# Nanobody variants against Arabidopsis GET4

The target is Protein GET4 (MDC12.19) from Arabidopsis thaliana.

Target sequence: MSRERIKRELPPVQEHIDKLRKVIEEGNYYGALQMYKSISARYVTAQRFSEALDILFSGACIELEHGLVNCGADLAILFVDTLVKAKSPCNDETLDRIRCIFKLFPRVPVPPHLVDVSDDEDVQNLQESLGEARSRVENLTSFLRAAIKWSAEFGGPRTGYPELHAMLGDYLYTECPELDMVRISRHFVRAEDPEKFASMLVNFMGRCYPGEDDLAIARAVLMYLSMGNMKDANFMMDEIKKQAETKNPELSESDLIQFISYLLETLQRDALPLFNMLRVKYKSSIDRDQLLNELLDEIAERFYGVQRKNPLQGMFGDIFKMMG

Starting nanobody, numbered sequentially along the chain: EVQLVESGGGLVQAGGSLRLSCAASGFTFSEEAMGWYRQAPGKQRVVVATIMVYGATKYSNSVKGRFTISRDNAKNTVYLQMNSLKPEDTAVYYCAAGIPMYIRKDYWGQGTQVTVSS

Computed backbone of the complex, before any changes:
Amino acid sequence: MSRERIKRELPPVQEHIDKLRKVIEEGNYYGALQMYKSISARYVTAQRFSEALDILFSGACIELEHGLVNCGADLAILFVDTLVKAKSPCNDETLDRIRCIFKLFPRVPVPPHLVDVSDDEDVQNLQESLGEARSRVENLTSFLRAAIKWSAEFGGPRTGYPELHAMLGDYLYTECPELDMVRISRHFVRAEDPEKFASMLVNFMGRCYPGEDDLAIARAVLMYLSMGNMKDANFMMDEIKKQAETKNPELSESDLIQFISYLLETLQRDALPLFNMLRVKYKSSIDRDQLLNELLDEIAERFYGVQRKNPLQGMFGDIFKMMG
Amino acid sequence: EVQLVESGGGLVQAGGSLRLSCAASGFTFSEEAMGWYRQAPGKQRVVVATIMVYGATKYSNSVKGRFTISRDNAKNTVYLQMNSLKPEDTAVYYCAAGIPMYIRKDYWGQGTQVTVSS
């Protein structure tokens, strides 16, 4: 794109930031939002991406500081979109900015329990409060998903920068009212922190029905294996067995855990027939969750080259399921 | 209550040295980026040096090679060692907590005067 379209000298970024902070302090949050967007767009058009990023970063932070989660999230997502347009590298300075924005998001409030109160009005108030909580969760998760995608495209690991995965996984586990352990686990296996993931799973086992703890462990180990990560898969099994001896000794008697142990040994060898035998022998345990079979198909392809019945679905597992 | 208290400013001859200190309280110091800014008479406040949570430092071109920022998380203190001072370095120096382009209002120090005579 030709730079000759923009010939006017633009003011120093700090003048815009100071003016806009004053507009926000006067209570005009939406007006400030529109000004942040308009001014950053002029810098983008001028190919002055650093200044556009400065304006958007400042605006996202200030709007979030004042409790304007929707306004701040809008600017935070635009900040990441602008990183992509600028082809900005995944470096410490930009990651520090993303961390700063993330820390300014408020906790998602869960409405107080309503008991013995009236009728349709109380139900509607609860539904509206839950809708607002879900909107705030979606705002933050959209921001972090965009940041993970950006990091994968511009100098971070292909699966996304691990700390961003850790931030999102931890948020989804600790601050969201609805636990989606599959989604949480997909982020934690990419976070390069198997100790934290193991600790989180042990904590989760204290919060779920007895007899389903082995499914959560199996999903986590199989997710590591589907990525080819034997090291963290083995660490997870060893750490869970160690921690579960005191908290859930029944895990040592699980057929599914026994299957996972034999699977880990089998994958170290050129042993496709043994792999297939294990899937048959432990079929009743594996069939408890359809995801386990999908992960085992991905594992067979990665370790033994077995072509899957639905290859497009398997190709989506590492990137597109994480992104979306 | 956030407090940032600068010290170590004063009058020095060109070519001399000063060390500024900034004692911080009221927030978790080890989790915040810190920076030194300066404001010369009639000019806007500008960044001089920043130090990130993980220790990475960045300097303005006008001070690179002459100034060194450092932090001591055990003492909740950030420092600016200023060597080979020039008259152009004359300014009020401010300590701040946060990342450039987003420093919250109460996260600034009151400033310390540095005057470099020729």

None of these binders has been made or tested; all structures and binding effects are predictions.

## 1. V53N

In the V53N variant, the predicted bond with the target is far weaker than in the starting design, our first template. Binder V53, in the CDR2 loop, has no stable target contact, yet with asparagine there the nanobody cannot be placed reliably. Lost contacts do not explain this; valine's branched side chain may help shape the loop. The template keeps V53.

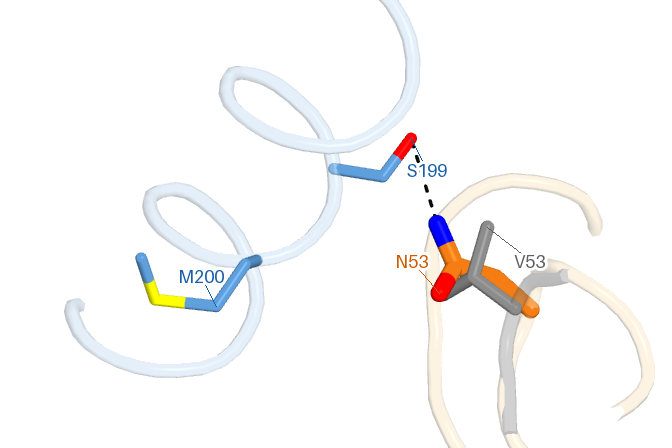
V53N, with the old binder laid onto the new pose, the old side chain gray, the new one orange, and target S199 and M200 blue. The close-ups each come from a single predicted structure, whose polar contacts are dashed; the text follows the consensus of the predictions, so the two can differ.

## 2. V53T

The modelled grip of the V53T variant on the target tightens. Neither side chain touches the target consistently here, so the reason must be inferred. Threonine, unlike asparagine, branches at the beta carbon as valine does, and may preserve the loop's shape while adding a hydroxyl. This variant becomes the template.

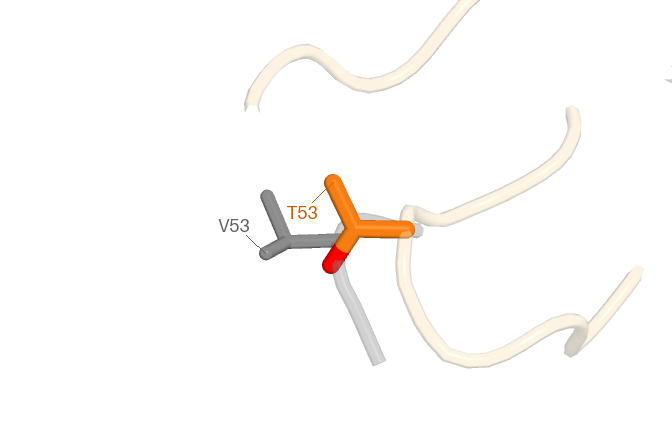
V53T, with no target residue near enough to draw.

## 3. K58Q

On this prediction, K58Q would make binding much weaker. Binder K58, in CDR2, forms a salt bridge with target E93. Glutamine is long and polar but uncharged, and the variant finds no convincing position on the target. The positive charge probably matters, and K58 stays.

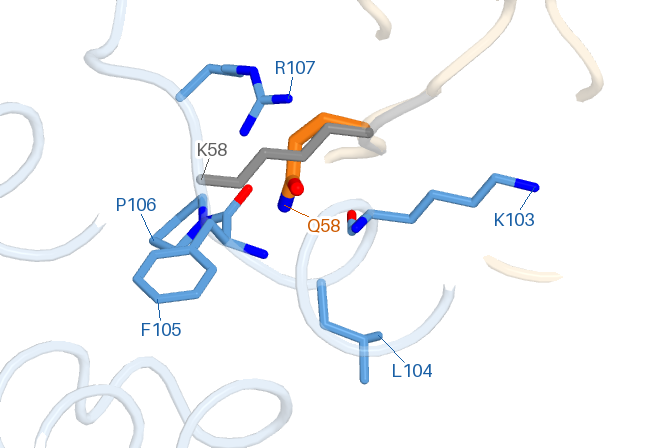
K58Q, with the old binder laid onto the new pose and target K103 through R107 shown.

## 4. M101H

As a result of M101H, much of the predicted affinity is lost. Binder M101, in the CDR3 loop, rests against target I17, D54 and F57, while its backbone hydrogen-bonds to target S58. With histidine, the binding arrangement becomes uncertain. Its shorter, more polar side chain may cover this partly hydrophobic patch poorly. The template is unchanged.

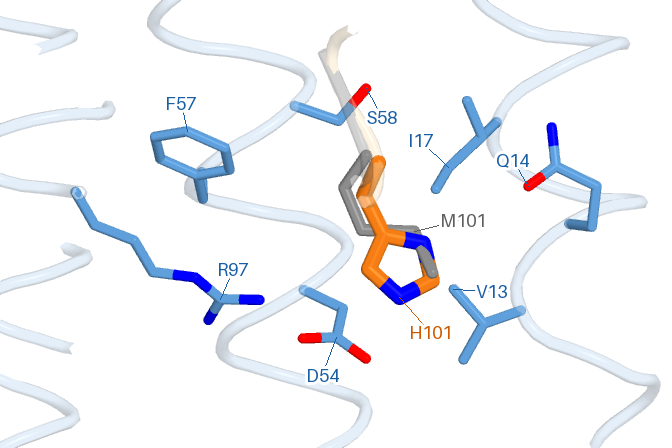
M101H among target residues including I17, D54, F57 and S58.

## 5. M101W

Under M101W, computed binding is better. Tryptophan keeps methionine's contacts, reaches target V13 and Q14 as well, and adds a hydrogen bond to target D54. The indole ring offers both a broad nonpolar face and an NH donor, which plausibly suits a patch where hydrophobic residues lie beside an acid. W101 joins the template.

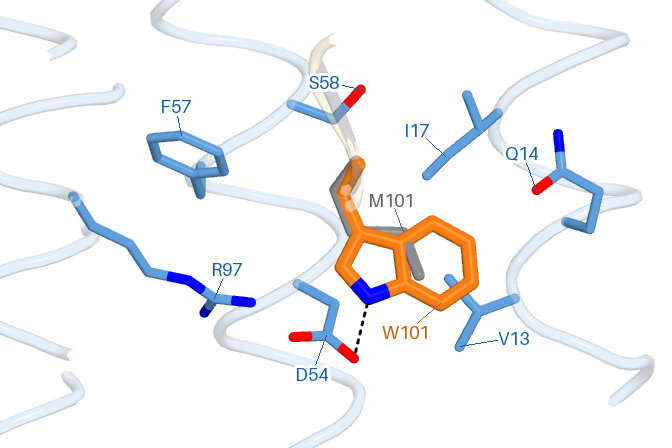
M101W with target V13, Q14, I17, D54, F57 and S58.

## 6. A56T

In the A56T variant, the bond with the target is predicted to be about as strong as in the template. Binder A56, in CDR2, has no lasting contact, whereas threonine touches and hydrogen-bonds to target D92. Elsewhere, binder E31 and E32 engage target K103, and binder Q44 bonds to target D18. However, binder Y54 loses its hydrogen bond to target D96, and binder I99 leaves target C100. Gains and losses may cancel, and the change is not kept.

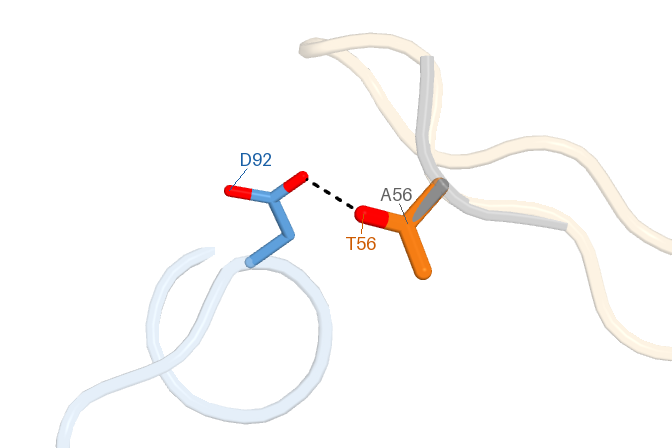
A56T beside target D92, with the old binder laid onto the new pose.

## 7. A56N

The predicted grip of the A56N variant loosens. Asparagine also hydrogen-bonds to target D92, but without threonine's packing. Binder Y54 trades its bond to target D96 for contact with target R99, and binder R104 settles against target E65. A hydrogen bond to target D92 is apparently not enough by itself. The template retains alanine.

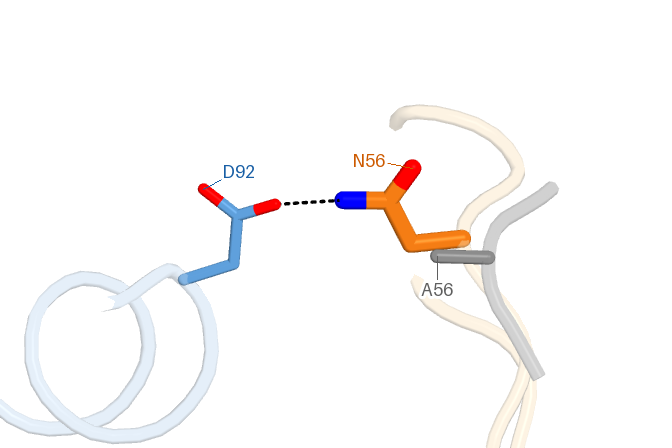
A56N beside target D92.

## 8. T53D

On this prediction, T53D would weaken binding greatly. Binder T53 has no persistent target contact in the template, yet aspartate leaves the complex poorly defined. Aspartate resembles asparagine in shape, and both fare badly here, which supports the inference that the loop prefers a beta-branched residue. T53 stays.

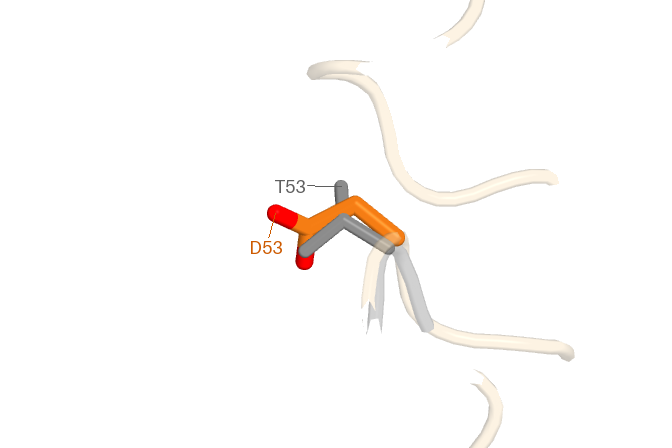
T53D, with the old binder laid onto the new pose and no target residue in drawing range.

## 9. I99M

With I99M, predicted affinity is neither clearly gained nor lost. Binder I99, in CDR3, lies against target F57, R97 and C100. The methionine variant sits differently on the target, with M99 only grazing target R107 and T174. A similar outcome from a different arrangement does not show that the two side chains are interchangeable. I99 is retained.

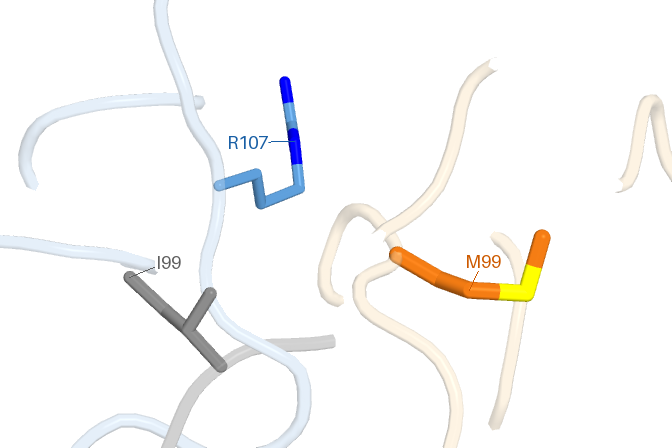
I99M near target R107, with the old binder laid onto the new pose.

## 10. R104H

Under R104H, modelled binding is far worse. In the template, binder R104 of CDR3 makes a salt bridge with target E65; with histidine, no dependable placement emerges. Histidine is shorter and mostly neutral at physiological pH, so it probably supplies neither the reach nor the charge. R104 stays.

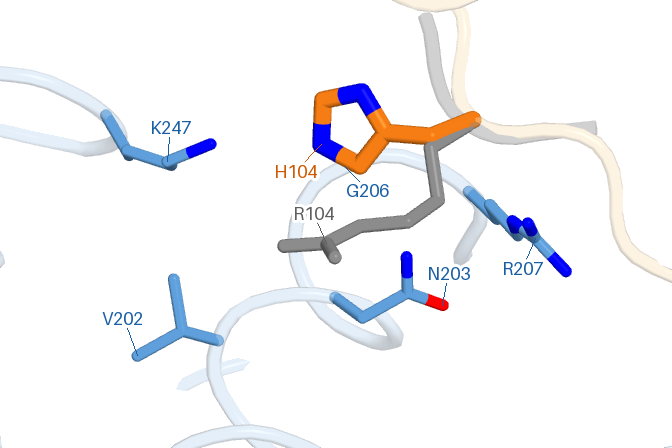
R104H, with the old binder laid onto the new pose and target V202, N203, G206, R207 and K247 shown.

## 11. A56S

In the A56S variant, the computed bond with the target is stronger than in the template. Where alanine has no regular partner, serine nestles against target D92, with both backbone and side-chain hydrogen bonding. The nanobody shifts: its M52 gains contact with target D92 and E93, and its E31 makes a backbone hydrogen bond to target K103. Binder Y54 loses its bond to target D96, and binder I99 its contact with target C100. Being smaller than threonine or asparagine, serine may let the loop approach more closely. S56 enters the template.

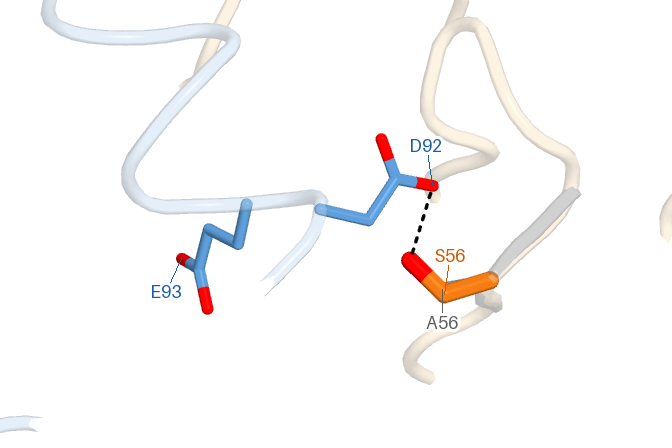
A56S beside target D92 and E93, with the old binder laid onto the new pose.

## 12. S56Y and K58S

The expected grip of the variant carrying S56Y and K58S loosens sharply. In the template, binder S56 holds target D92 and binder K58 pairs with target E93; the variant has no trustworthy docking position. Tyrosine may crowd the loop, and serine removes a charge, but their effects cannot be separated here. Neither is kept.

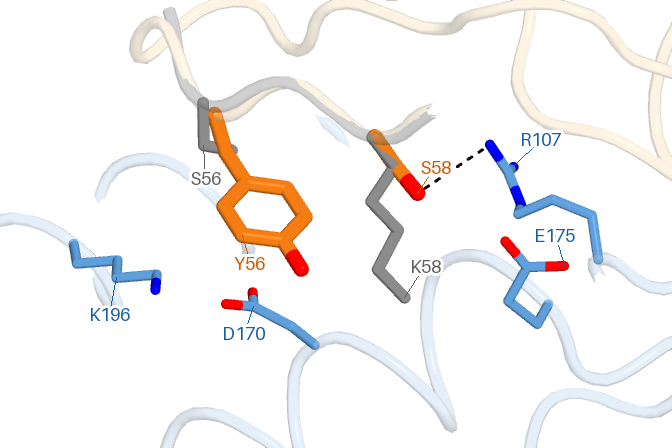
S56Y and K58S, with the old binder laid onto the new pose and target R107, D170, E175 and K196 shown.

## 13. M52H

On this prediction, M52H would make little difference to binding. Binder M52, in CDR2, lies across target D92, E93 and D96. Histidine covers the same residues and adds a hydrogen bond to target D96. That bond may only repay the cost of stripping water from a polar ring. The template keeps methionine.

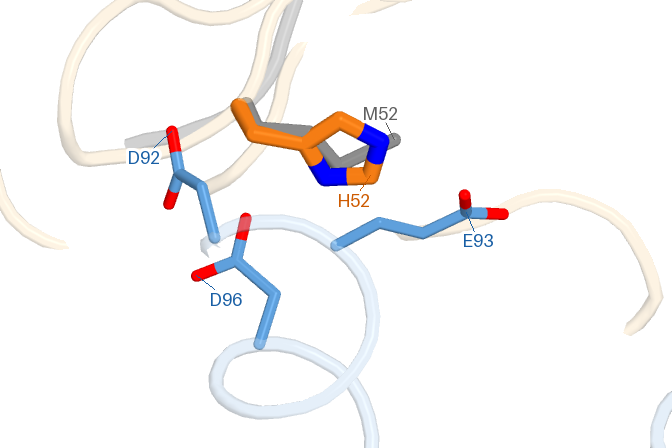
M52H against target D92, E93 and D96.

## 14. W101Y

As a result of W101Y, predicted affinity falls steeply. Tyrosine retains contact with target V13, I17 and D54 and the backbone bond to target S58, but loses target Q14 and the hydrogen bond to target D54. Elsewhere, binder M52 leaves target D92 and E93, binder E31 releases target K103, and binder Y54 engages target E93. An aromatic ring alone seems insufficient; the indole's size and donor position probably matter. W101 stays.

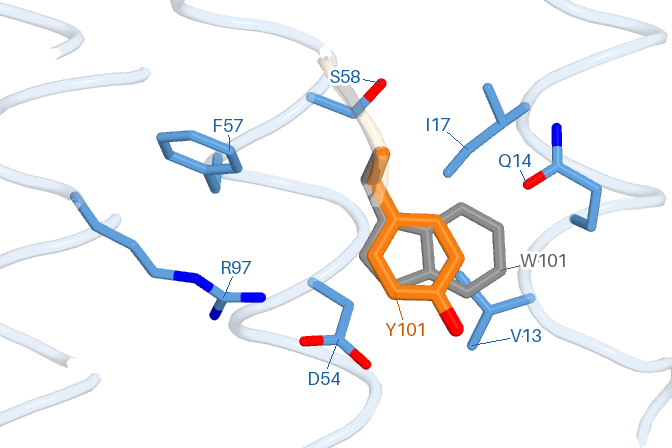
W101Y with target V13, Q14, I17, D54, F57 and S58.

## 15. M52F and Y54G

Under M52F and Y54G together, predicted binding improves. Phenylalanine covers target D92, E93 and D96, as methionine does. Binder Y54, also in CDR2, has packing and a backbone bond with target D92, plus a hydrogen bond to target E163; glycine merely brushes target D92. Backbone bonds from binder E31 to target K103 and binder G55 to target D92 also disappear.

These contacts do not explain the gain. A rigid ring might fit better, or glycine might relax the turn, but neither change is tested alone. Both enter the template.

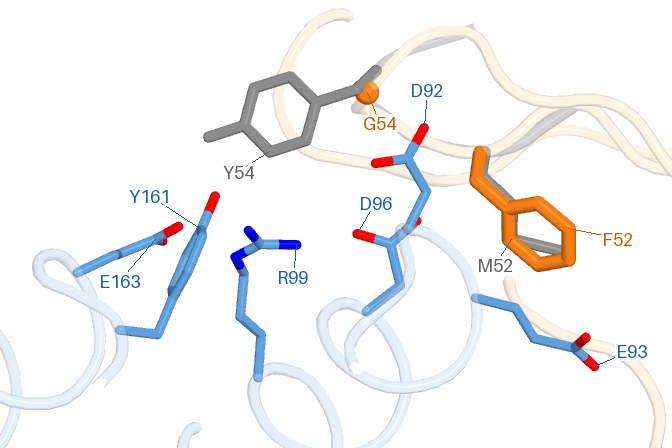
M52F and Y54G with target D92, E93, D96, R99, Y161 and E163.

## 16. G54Y and K58D

In the variant with G54Y and K58D, the modelled bond with the target is far weaker. In the template, binder G54 skims target D92 and binder K58 forms its salt bridge with target E93. The variant cannot be positioned with confidence. Repulsion between the new aspartate and target E93 would fit the K58Q result, although the restored tyrosine may contribute. Both changes are dropped.

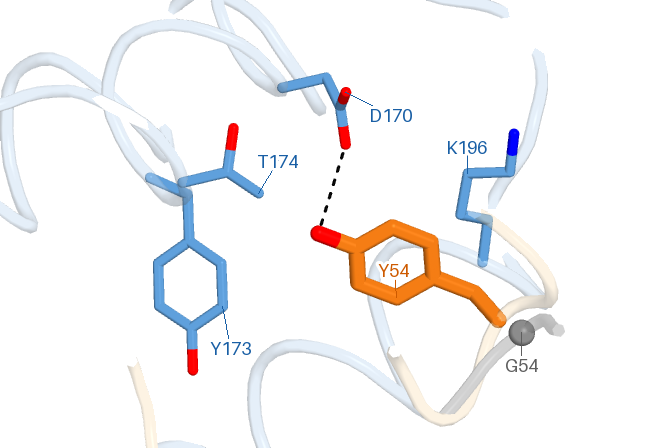
G54Y, with the old binder laid onto the new pose and target D170, Y173, T174 and K196 shown.

## 17. K58R

The predicted grip of the K58R variant neither tightens nor loosens appreciably. Arginine keeps the salt bridge with target E93, though not lysine's packing against it. Binder G54 and G55 gain backbone bonds to target D92, while binder F52 and S56 lose their packing there and binder T53 loses a hydrogen bond to target R99. Either positive side chain appears to serve, and the template keeps K58.

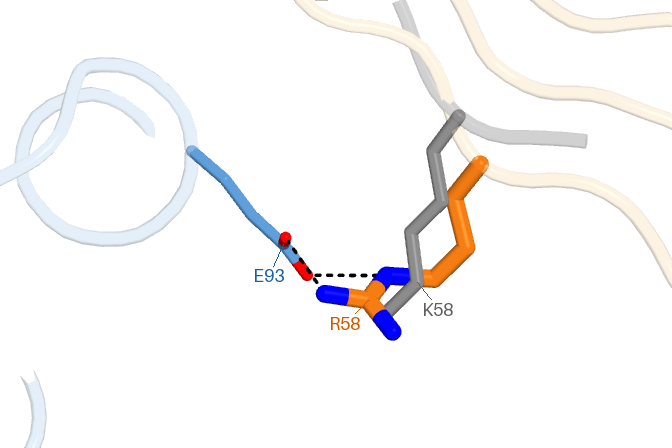
K58R beside target E93.

## What GET4 wants from a binder

The best design in the series carries M52F, V53T, Y54G, A56S and M101W. It is predicted to bind far better than the start, with a confidently modelled interface.

Its sequence: EVQLVESGGGLVQAGGSLRLSCAASGFTFSEEAMGWYRQAPGKQRVVVATIFTGGSTKYSNSVKGRFTISRDNAKNTVYLQMNSLKPEDTAVYYCAAGIPWYIRKDYWGQGTQVTVSS

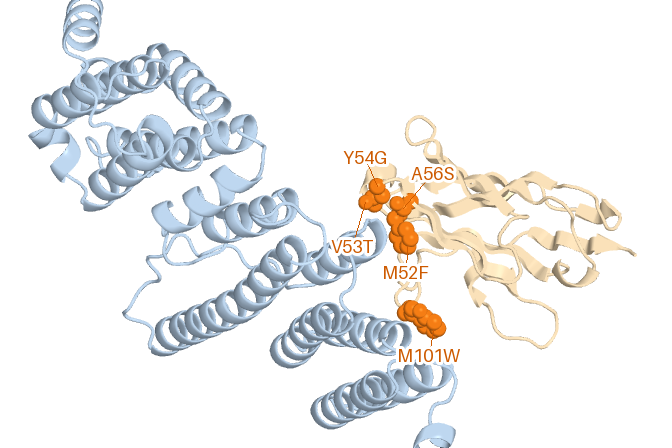
The whole final complex, with the target pale blue, the binder pale orange and the side chains that differ from the start as orange spheres.

In CDR3, the predictions favor large side chains lying against the target's helices. Binder W101 covers target V13, Q14, I17 and D54, hydrogen-bonding to that aspartate and, through its backbone, to target S58. Binder I99 contacts target F57, D96 and R97. Binder Y102 rests among target F57, C61, I62, E65, C100 and L104 and hydrogen-bonds to the glutamate, although no variant tests it.

In CDR2, they favor a close match to the acidic patch of target D92, E93 and D96. That means a small hydroxyl side chain at binder position 56, lysine or arginine at 58, and F52 together with G54. Position 53 does best with threonine, which in the final model hydrogen-bonds to target D96 and R99.

The predictions argue against asparagine or aspartate at binder position 53, asparagine at 56, loss of the positive charge at 58, and histidine or tyrosine at 101. They also favor arginine over histidine at 104, even though its salt bridge is absent from the final model.